Antibody Fv design against a PqqD family protein

The binder covers one face of a long helix near the C-terminus of a PqqD family protein, together with the edge of a neighboring strand. This surface mixes aliphatic side chains with charged ones, mostly acidic.

Target: MNDKNYQKKKNLKQRNMESKLLLYDLDKGSLIELNNSAKYIWSKIEDKTMDDLINDYAEHYGIEHEIAVIDVITVTDELIKNGFITEM

Starting design: VH: EVQLVESGGGVVQPGRSLRLSCAASGFTFSNEIMHWVRQAPGKGPEWVAVIIRRGGYTHSADSVKGRFTISRDNSFNTLYLQMNSLGPEDTAVYYCARMRPFIGVSISAPQDTFWGQGTLVTVSS VL: QSVLTQPPSVSGAPGQRVTISCTGSSSNGDYWYKFHWYQQLPGRAPKLLIFDNNKRPSGVPDRFSGSKSGTSASLAITGLQTEDEAYYYCQSGDLSTPTPVFGGGTKVTVL

Backbone model:
Amino acid sequence: MNDKNYQKKKNLKQRNMESKLLLYDLDKGSLIELNNSAKYIWSKIEDKTMDDLINDYAEHYGIEHEIAVIDVITVTDELIKNGFITEM
Amino acid sequence: EVQLVESGGGVVQPGRSLRLSCAASGFTFSNEIMHWVRQAPGKGPEWVAVIIRRGGYTHSADSVKGRFTISRDNSFNTLYLQMNSLGPEDTAVYYCARMRPFIGVSISAPQDTFWGQGTLVTVSS
Amino acid sequence: QSVLTQPPSVSGAPGQRVTISCTGSSSNGDYWYKFHWYQQLPGRAPKLLIFDNNKRPSGVPDRFSGSKSGTSASLAITGLQTEDEAYYYCQSGDLSTPTPVFGGGTKVTVL
Repeated sequence: MNDKNYQKKKNLKQRNMESKLLLYDLDKGSLIELNNSAKYIWSKIEDKTMDDLINDYAEHYGIEHEIAVIDVITVTDELIKNGFITEM
Repeated sequence: EVQLVESGGGVVQPGRSLRLSCAASGFTFSNEIMHWVRQAPGKGPEWVAVIIRRGGYTHSADSVKGRFTISRDNSFNTLYLQMNSLGPEDTAVYYCARMRPFIGVSISAPQDTFWGQGTLVTVSS
Repeated sequence: QSVLTQPPSVSGAPGQRVTISCTGSSSNGDYWYKFHWYQQLPGRAPKLLIFDNNKRPSGVPDRFSGSKSGTSASLAITGLQTEDEAYYYCQSGDLSTPTPVFGGGTKVTVL
């Protein structure tokens, strides 16, 4: 297909807390904190194309598509920049 | 070493148009979500518009929707704001900005936030 | 619509502690925010002072500190100095506003 999937970094640790998920990059020693909406994106990022993820996110949170595009791209962009996901 | 330099401000009459430019350097501009933020005299900042890294999708504040258009040219590392039908309420210093994500993600890097020095737009009769 | 409310002004003598509150409304969410704080000197662009609730960028003195409780945040300045006289703005957001929301600002006056 023409849409890309992402792959999560393998050498990391996750700690699920009440209102957030902590991701720790064991190679770089860096830490990222995900809120509930970013956790939703993280939980589906390997299983969906970007277009499907945006549509699912919009439906899940009951928001307009154009807002969902910005939310999902903002989160995935930060995950890519920090090495927590890569494009396949 | 990151620089954002706005230009194109000035004094204009109500109903007129202006196009603001922002020259970016010191970072990979094409990988960044970019914003315009304005600040009226004596007021706090007000977000104006956002554009995603590849330029295909934008969102604008209700106060400027339909009148202002954000765009980018990644080959020239330049962000734009086309402002039409200007009124006195649009008088402000306009900043080009790269801002920290505030939704979804919290990352410890302080270099994610940069504002230019701004360009003044004055709308007066 | 999401709104961040700050007191319009606070003041203190040199050496004292001042705090600035930032209280967020919630329109459509139980979402947790990250709060950022900016210092703005007259005629200058805002400068990042505190990020992610309580972290300081390099070069920001440790007399500036931030905290968060629920939908509210606080900036504290201890050992107040004359150069701290400026406007201070909080920034955050929630799910219903995918874009930054700013407070109206607080002027700190050094007596």

All structures and binding effects here are computed estimates that experiments would have to confirm. Binder residues are marked heavy or light and numbered sequentially along each chain; unmarked residues are the target's.

Round 1. Heavy N31->L changes a CDR-H1 residue that grazes K81, and light D30->R a CDR-L1 residue with no steady contact. Put simply, the pair is predicted to make this binder stick much less tightly than the starting design. No reliable pose emerges, and the sparse original contacts do not explain why.

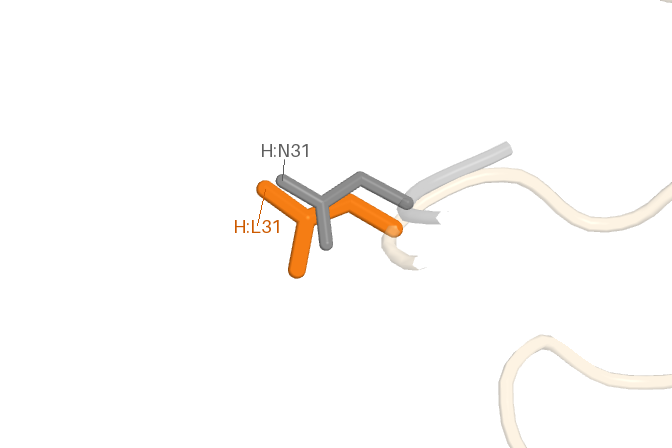
Heavy N31->L, with the old side chain gray, the new one orange and no target residue (blue in close-ups) near enough to draw. Here and below, any dashes link polar atoms that lie close in one sampled model; only those that persist from model to model count as bonds in the text.

Round 2. Heavy I33->D, heavy G104->F and light L95->F replace residues that respectively touch T74, hydrogen-bond backbone to backbone with N35, and rest on Y61. Within the binder, these changes sharply decrease predicted affinity. The pose becomes uncertain. Aspartate may suit the acidic helix poorly, but no mutation can be blamed individually.

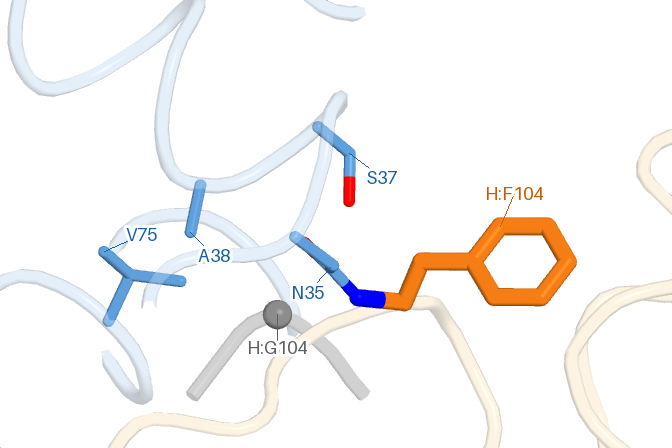
Heavy G104->F beside target N35, S37, A38 and V75.

Round 3. Heavy R53->A removes a CDR-H2 salt bridge to D77, while heavy G104->N alters the CDR-H3 residue paired with N35. This variant loses much of its predicted affinity. It has no dependable pose, plausibly in part because alanine cannot balance the charge of D77.

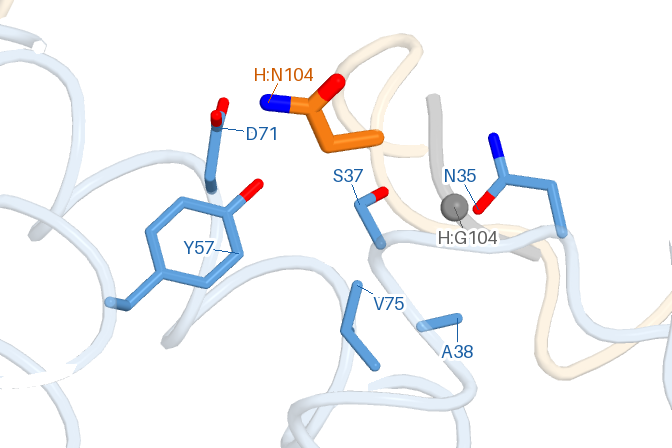
Heavy G104->N, laid onto the earlier pose, near target N35, S37, D71 and V75.

Round 4. Heavy I52->S, R53->T and S106->P change residues that respectively contact I73, pair with D77 and bond to the E33 backbone. Assessed together, they leave the binder far behind the starting design in predicted binding. No placement is convincing. Threonine cannot keep the salt bridge, and proline lacks the backbone NH used in strand pairing; either could matter.

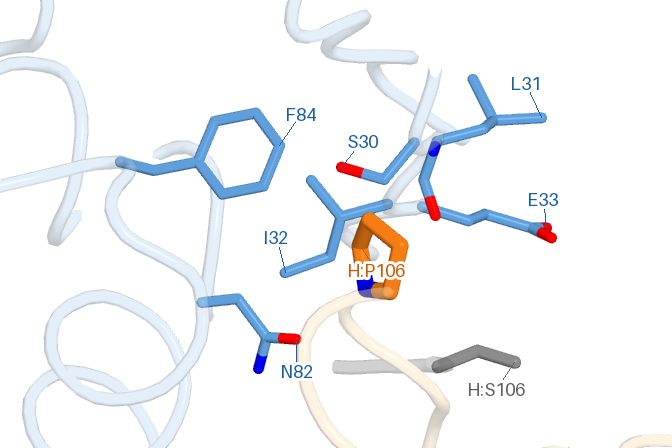
Heavy S106->P, laid onto the earlier pose, beside target L31, I32 and E33.

Round 5. Heavy G104->Q alters the partner of N35, and heavy V105->T a side chain lying against I32, L34 and E78. Put simply, the binder is expected to stick less tightly. Its pose is unresolved, though threonine's hydroxyl may be unwelcome beside I32 and L34. The starting design remains the best design so far.

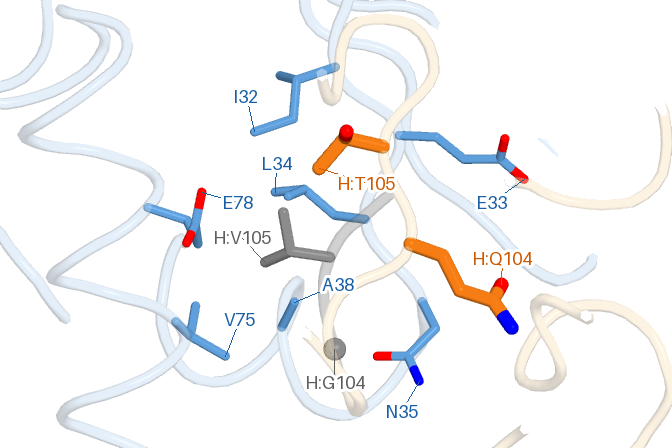
Heavy V105->T and G104->Q, laid onto the earlier pose, near target I32, L34, N35 and E78.

Round 6. Heavy R54->S changes a residue without steady contact, heavy S106->K the backbone partner of E33, and light P98->R a CDR-L3 residue touching I67. Within the binder, these changes increase predicted affinity, and all are carried forward. Heavy K106 keeps the backbone bond and also lies against E33. Light R98 contacts I67 and I70 and forms a salt bridge with D71. Positive side chains beside these acids probably help, outweighing losses such as the salt bridge from light K34 to E33.

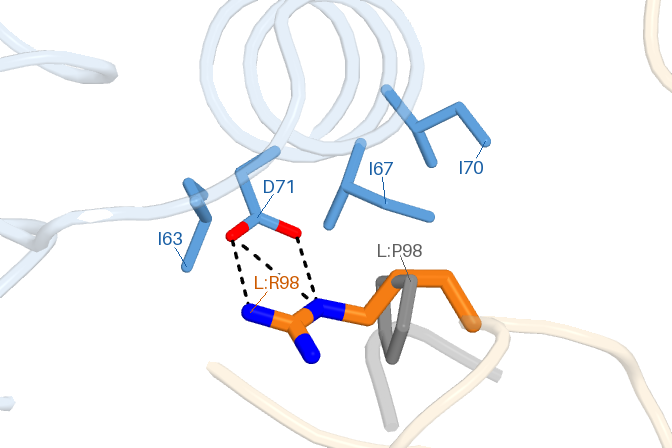
Light P98->R with target I63, I67, I70 and D71.

Round 7. Heavy I52->F and F102->T replace residues that have no steady contact in the best design so far. The variant gains predicted affinity, and both mutations are kept. Heavy F52 lies across I73, T74 and D77, and neighboring heavy R53 adds a backbone hydrogen bond with D77. Heavy T102 stays off the target, so the ring's coverage of the helix is the likelier cause.

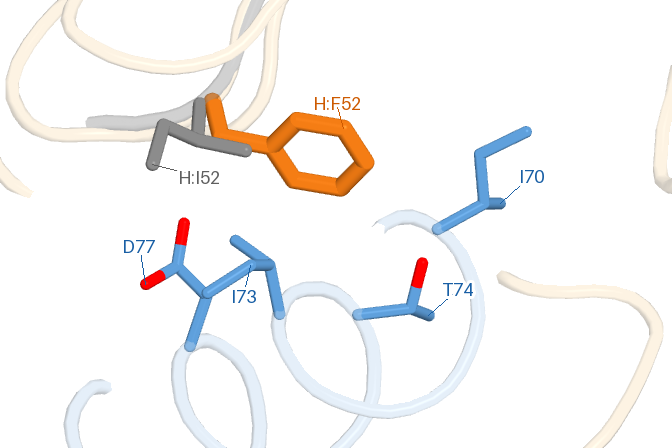
Heavy I52->F, with the old binder laid onto the new pose, beside target I70, I73, T74 and D77.

Round 8. Heavy Y57->K changes a residue resting on V69 and I73, heavy S108->W one hydrogen-bonded to the L31 backbone, and light W32->I one covering K20, E33, L34 and N35. Assessed as a set, they underperform the best design so far in predicted binding. Heavy K57 keeps its neighbors, but heavy W108 touches L31 without the hydrogen bonds and light I32 disengages. A looser hold on the strand is the likely cost.

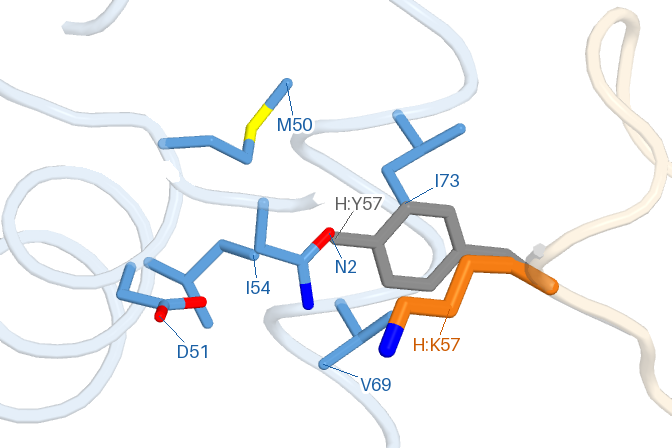
Heavy Y57->K near target M50, D51, I54, V69 and I73.

Round 9. Heavy I33->L, heavy F52->W and light Y31->V replace residues that respectively touch D77, span I73, T74 and D77, and hydrogen-bond to E33. Put simply, the binder is predicted to stick about as before, so the round 7 design stays. Heavy W52 reaches I70 and hydrogen-bonds to T74, while heavy L33 only brushes the helix, light V31 loses contact and light W32 loses much of its hold. Gains and losses may cancel.

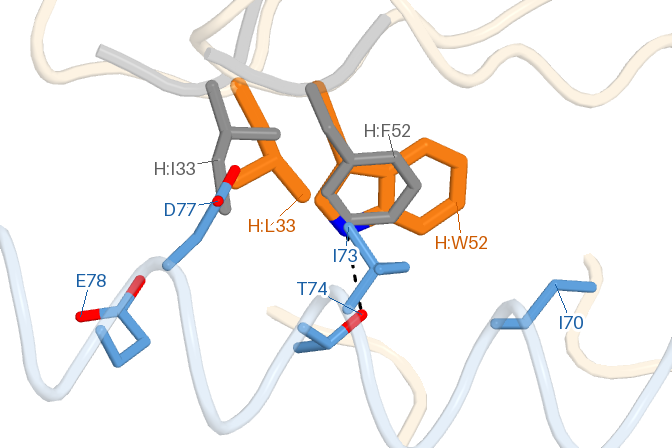
Heavy F52->W and I33->L with target I70, I73, T74, D77 and E78.

Round 10. Heavy N31->Q, F52->G and S108->E alter the glancing contact with K81, the ring on the helix and the partner of L31. Within the binder, these changes greatly decrease predicted affinity. Heavy Q31 remains marginal, heavy G52 hardly reaches I73, heavy E108 leaves the strand, and heavy R53 loses its backbone bond with D77. Weakening both helix and strand contacts probably accounts for the drop.

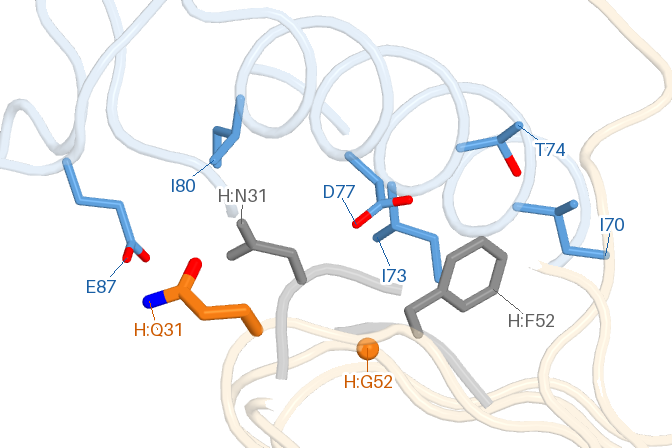
Heavy F52->G and N31->Q near target I73, T74, D77 and I80.

Round 11. Heavy G104->R changes the backbone partner of N35, and light R98->Y the residue that lies on I67 and I70 and pairs with D71. The variant loses substantial predicted affinity. No trustworthy pose is found. Tyrosine cannot form the salt bridge, and arginine may fit poorly at heavy 104.

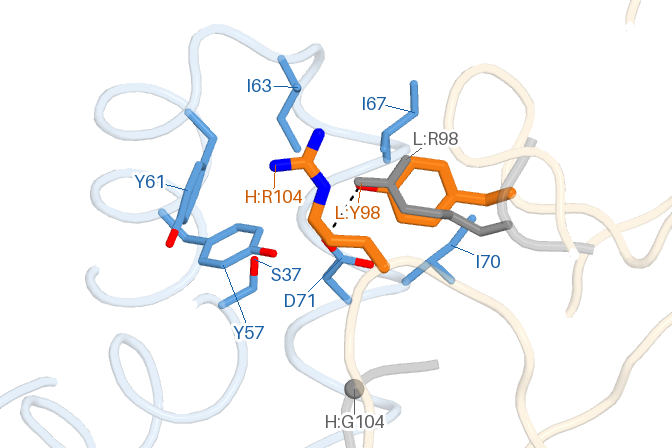
Light R98->Y and heavy G104->R near target S37, I67, I70 and D71.

Round 12. Heavy E32->K reverses the charge paired with K81, and heavy F52->N replaces the ring over I73, T74 and D77. Assessed together, they fall far short of the best design so far in predicted binding. Heavy K32 still touches K81 without a salt bridge, and heavy N52 reaches only I73. Charge repulsion and lost coverage probably both contribute.

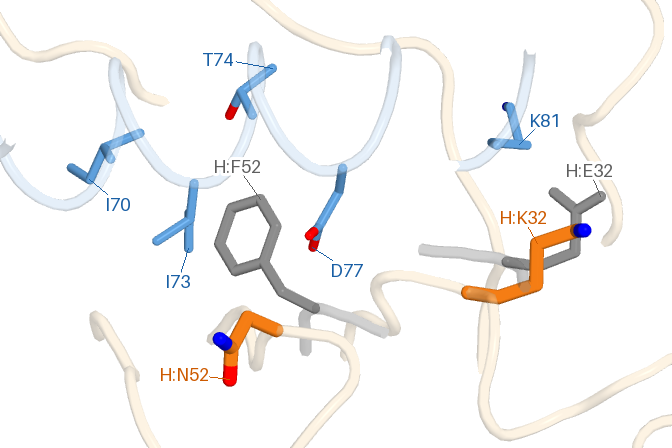
Heavy F52->N and E32->K with target I73, T74, D77 and K81.

Round 13. Heavy F52->S and S108->R again change the ring on the helix and the residue bonded to L31. Put simply, the binder is expected to stick less tightly. Heavy S52 retains only I73 and heavy R108 makes no steady contact. As in rounds 10 and 12, heavy R53 loses its backbone bond with D77, suggesting that a large ring helps seat CDR-H2.

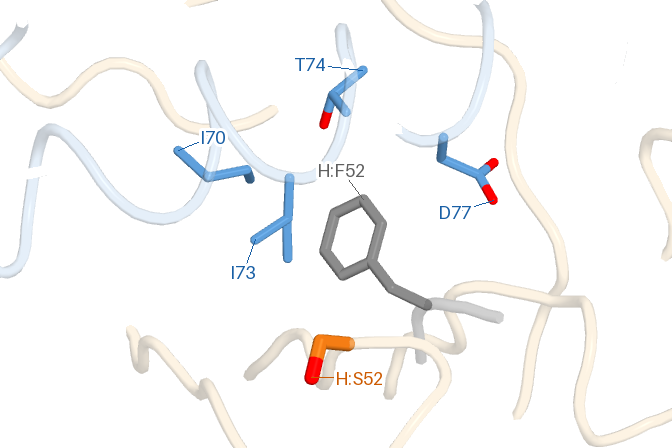
Heavy F52->S with target I70, I73, T74 and D77.

Round 14. Heavy N31->L changes the residue skimming K81, and heavy G104->F the one holding N35 through its backbone. Within the binder, the pair increases predicted affinity and is carried forward. Heavy F104 keeps that bond and settles against S37, D71, T74 and V75, while heavy L31 only grazes I80 and K81. The ring probably helps by filling space that glycine leaves empty. Both mutations appeared in the losses of rounds 1 and 2, where their companions or the earlier background may have been responsible.

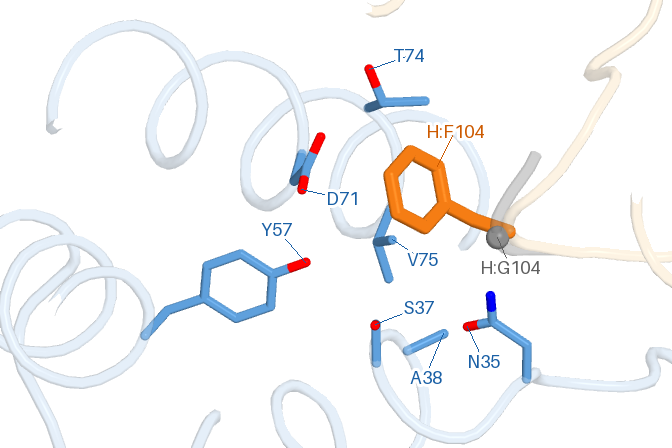
Heavy G104->F among target N35, S37, A38, D71, T74 and V75.

Round 15. Heavy F52->W changes the ring on I73, T74 and D77, and light R98->F the salt-bridge partner of D71. The variant loses a great deal of predicted affinity. Its pose is unreliable. Since heavy W52 was tolerated in round 9, losing light R98 is the stronger suspect.

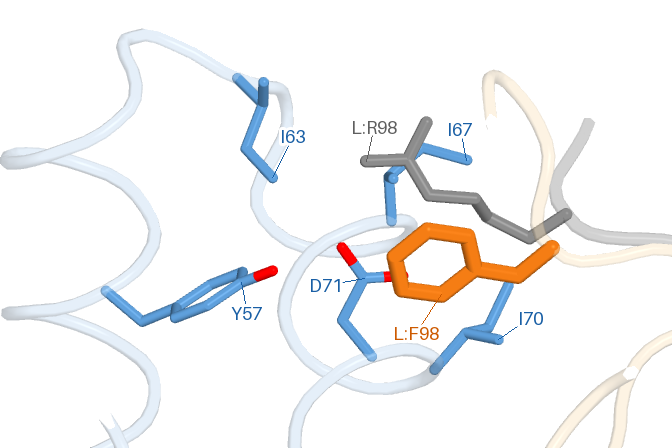
Light R98->F, laid onto the earlier pose, near target I63, I67, I70 and D71.

The best design overall comes from round 14, with a confidently modelled interface and far better predicted binding than the start. It carries heavy N31->L, I52->F, R54->S, F102->T, G104->F and S106->K, plus light P98->R.

Final design: VH: EVQLVESGGGVVQPGRSLRLSCAASGFTFSLEIMHWVRQAPGKGPEWVAVIFRSGGYTHSADSVKGRFTISRDNSFNTLYLQMNSLGPEDTAVYYCARMRPTIFVKISAPQDTFWGQGTLVTVSS VL: QSVLTQPPSVSGAPGQRVTISCTGSSSNGDYWYKFHWYQQLPGRAPKLLIFDNNKRPSGVPDRFSGSKSGTSASLAITGLQTEDEAYYYCQSGDLSTRTPVFGGGTKVTVL

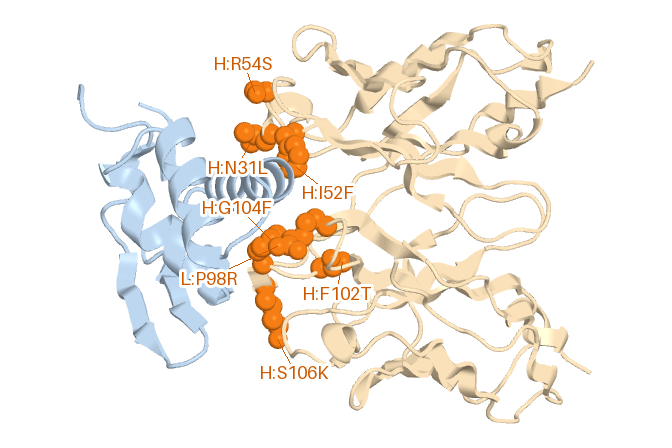
The final complex, with the target pale blue, the binder pale orange and side chains that differ from the start as orange spheres.

On the target's helix, the predictions favor aromatic rings at heavy 52, over I73 and T74, and at heavy 104, beside V75. They also favor matched charges: light R98 with D71, heavy R53 with D77 and E87, and heavy E32 with K81. Along the strand, they favor backbone pairing from heavy F104, K106 and S108 to N35, E33 and L31, nonpolar heavy V105 and I107 against I32, and light W32 covering K20 and E33 through N35.

The predictions argue against small or polar residues at heavy 52, proline at heavy 106, large or charged replacements for heavy S108, and removing or reversing the paired charges. Every round combines mutations, so each of these preferences remains an inference.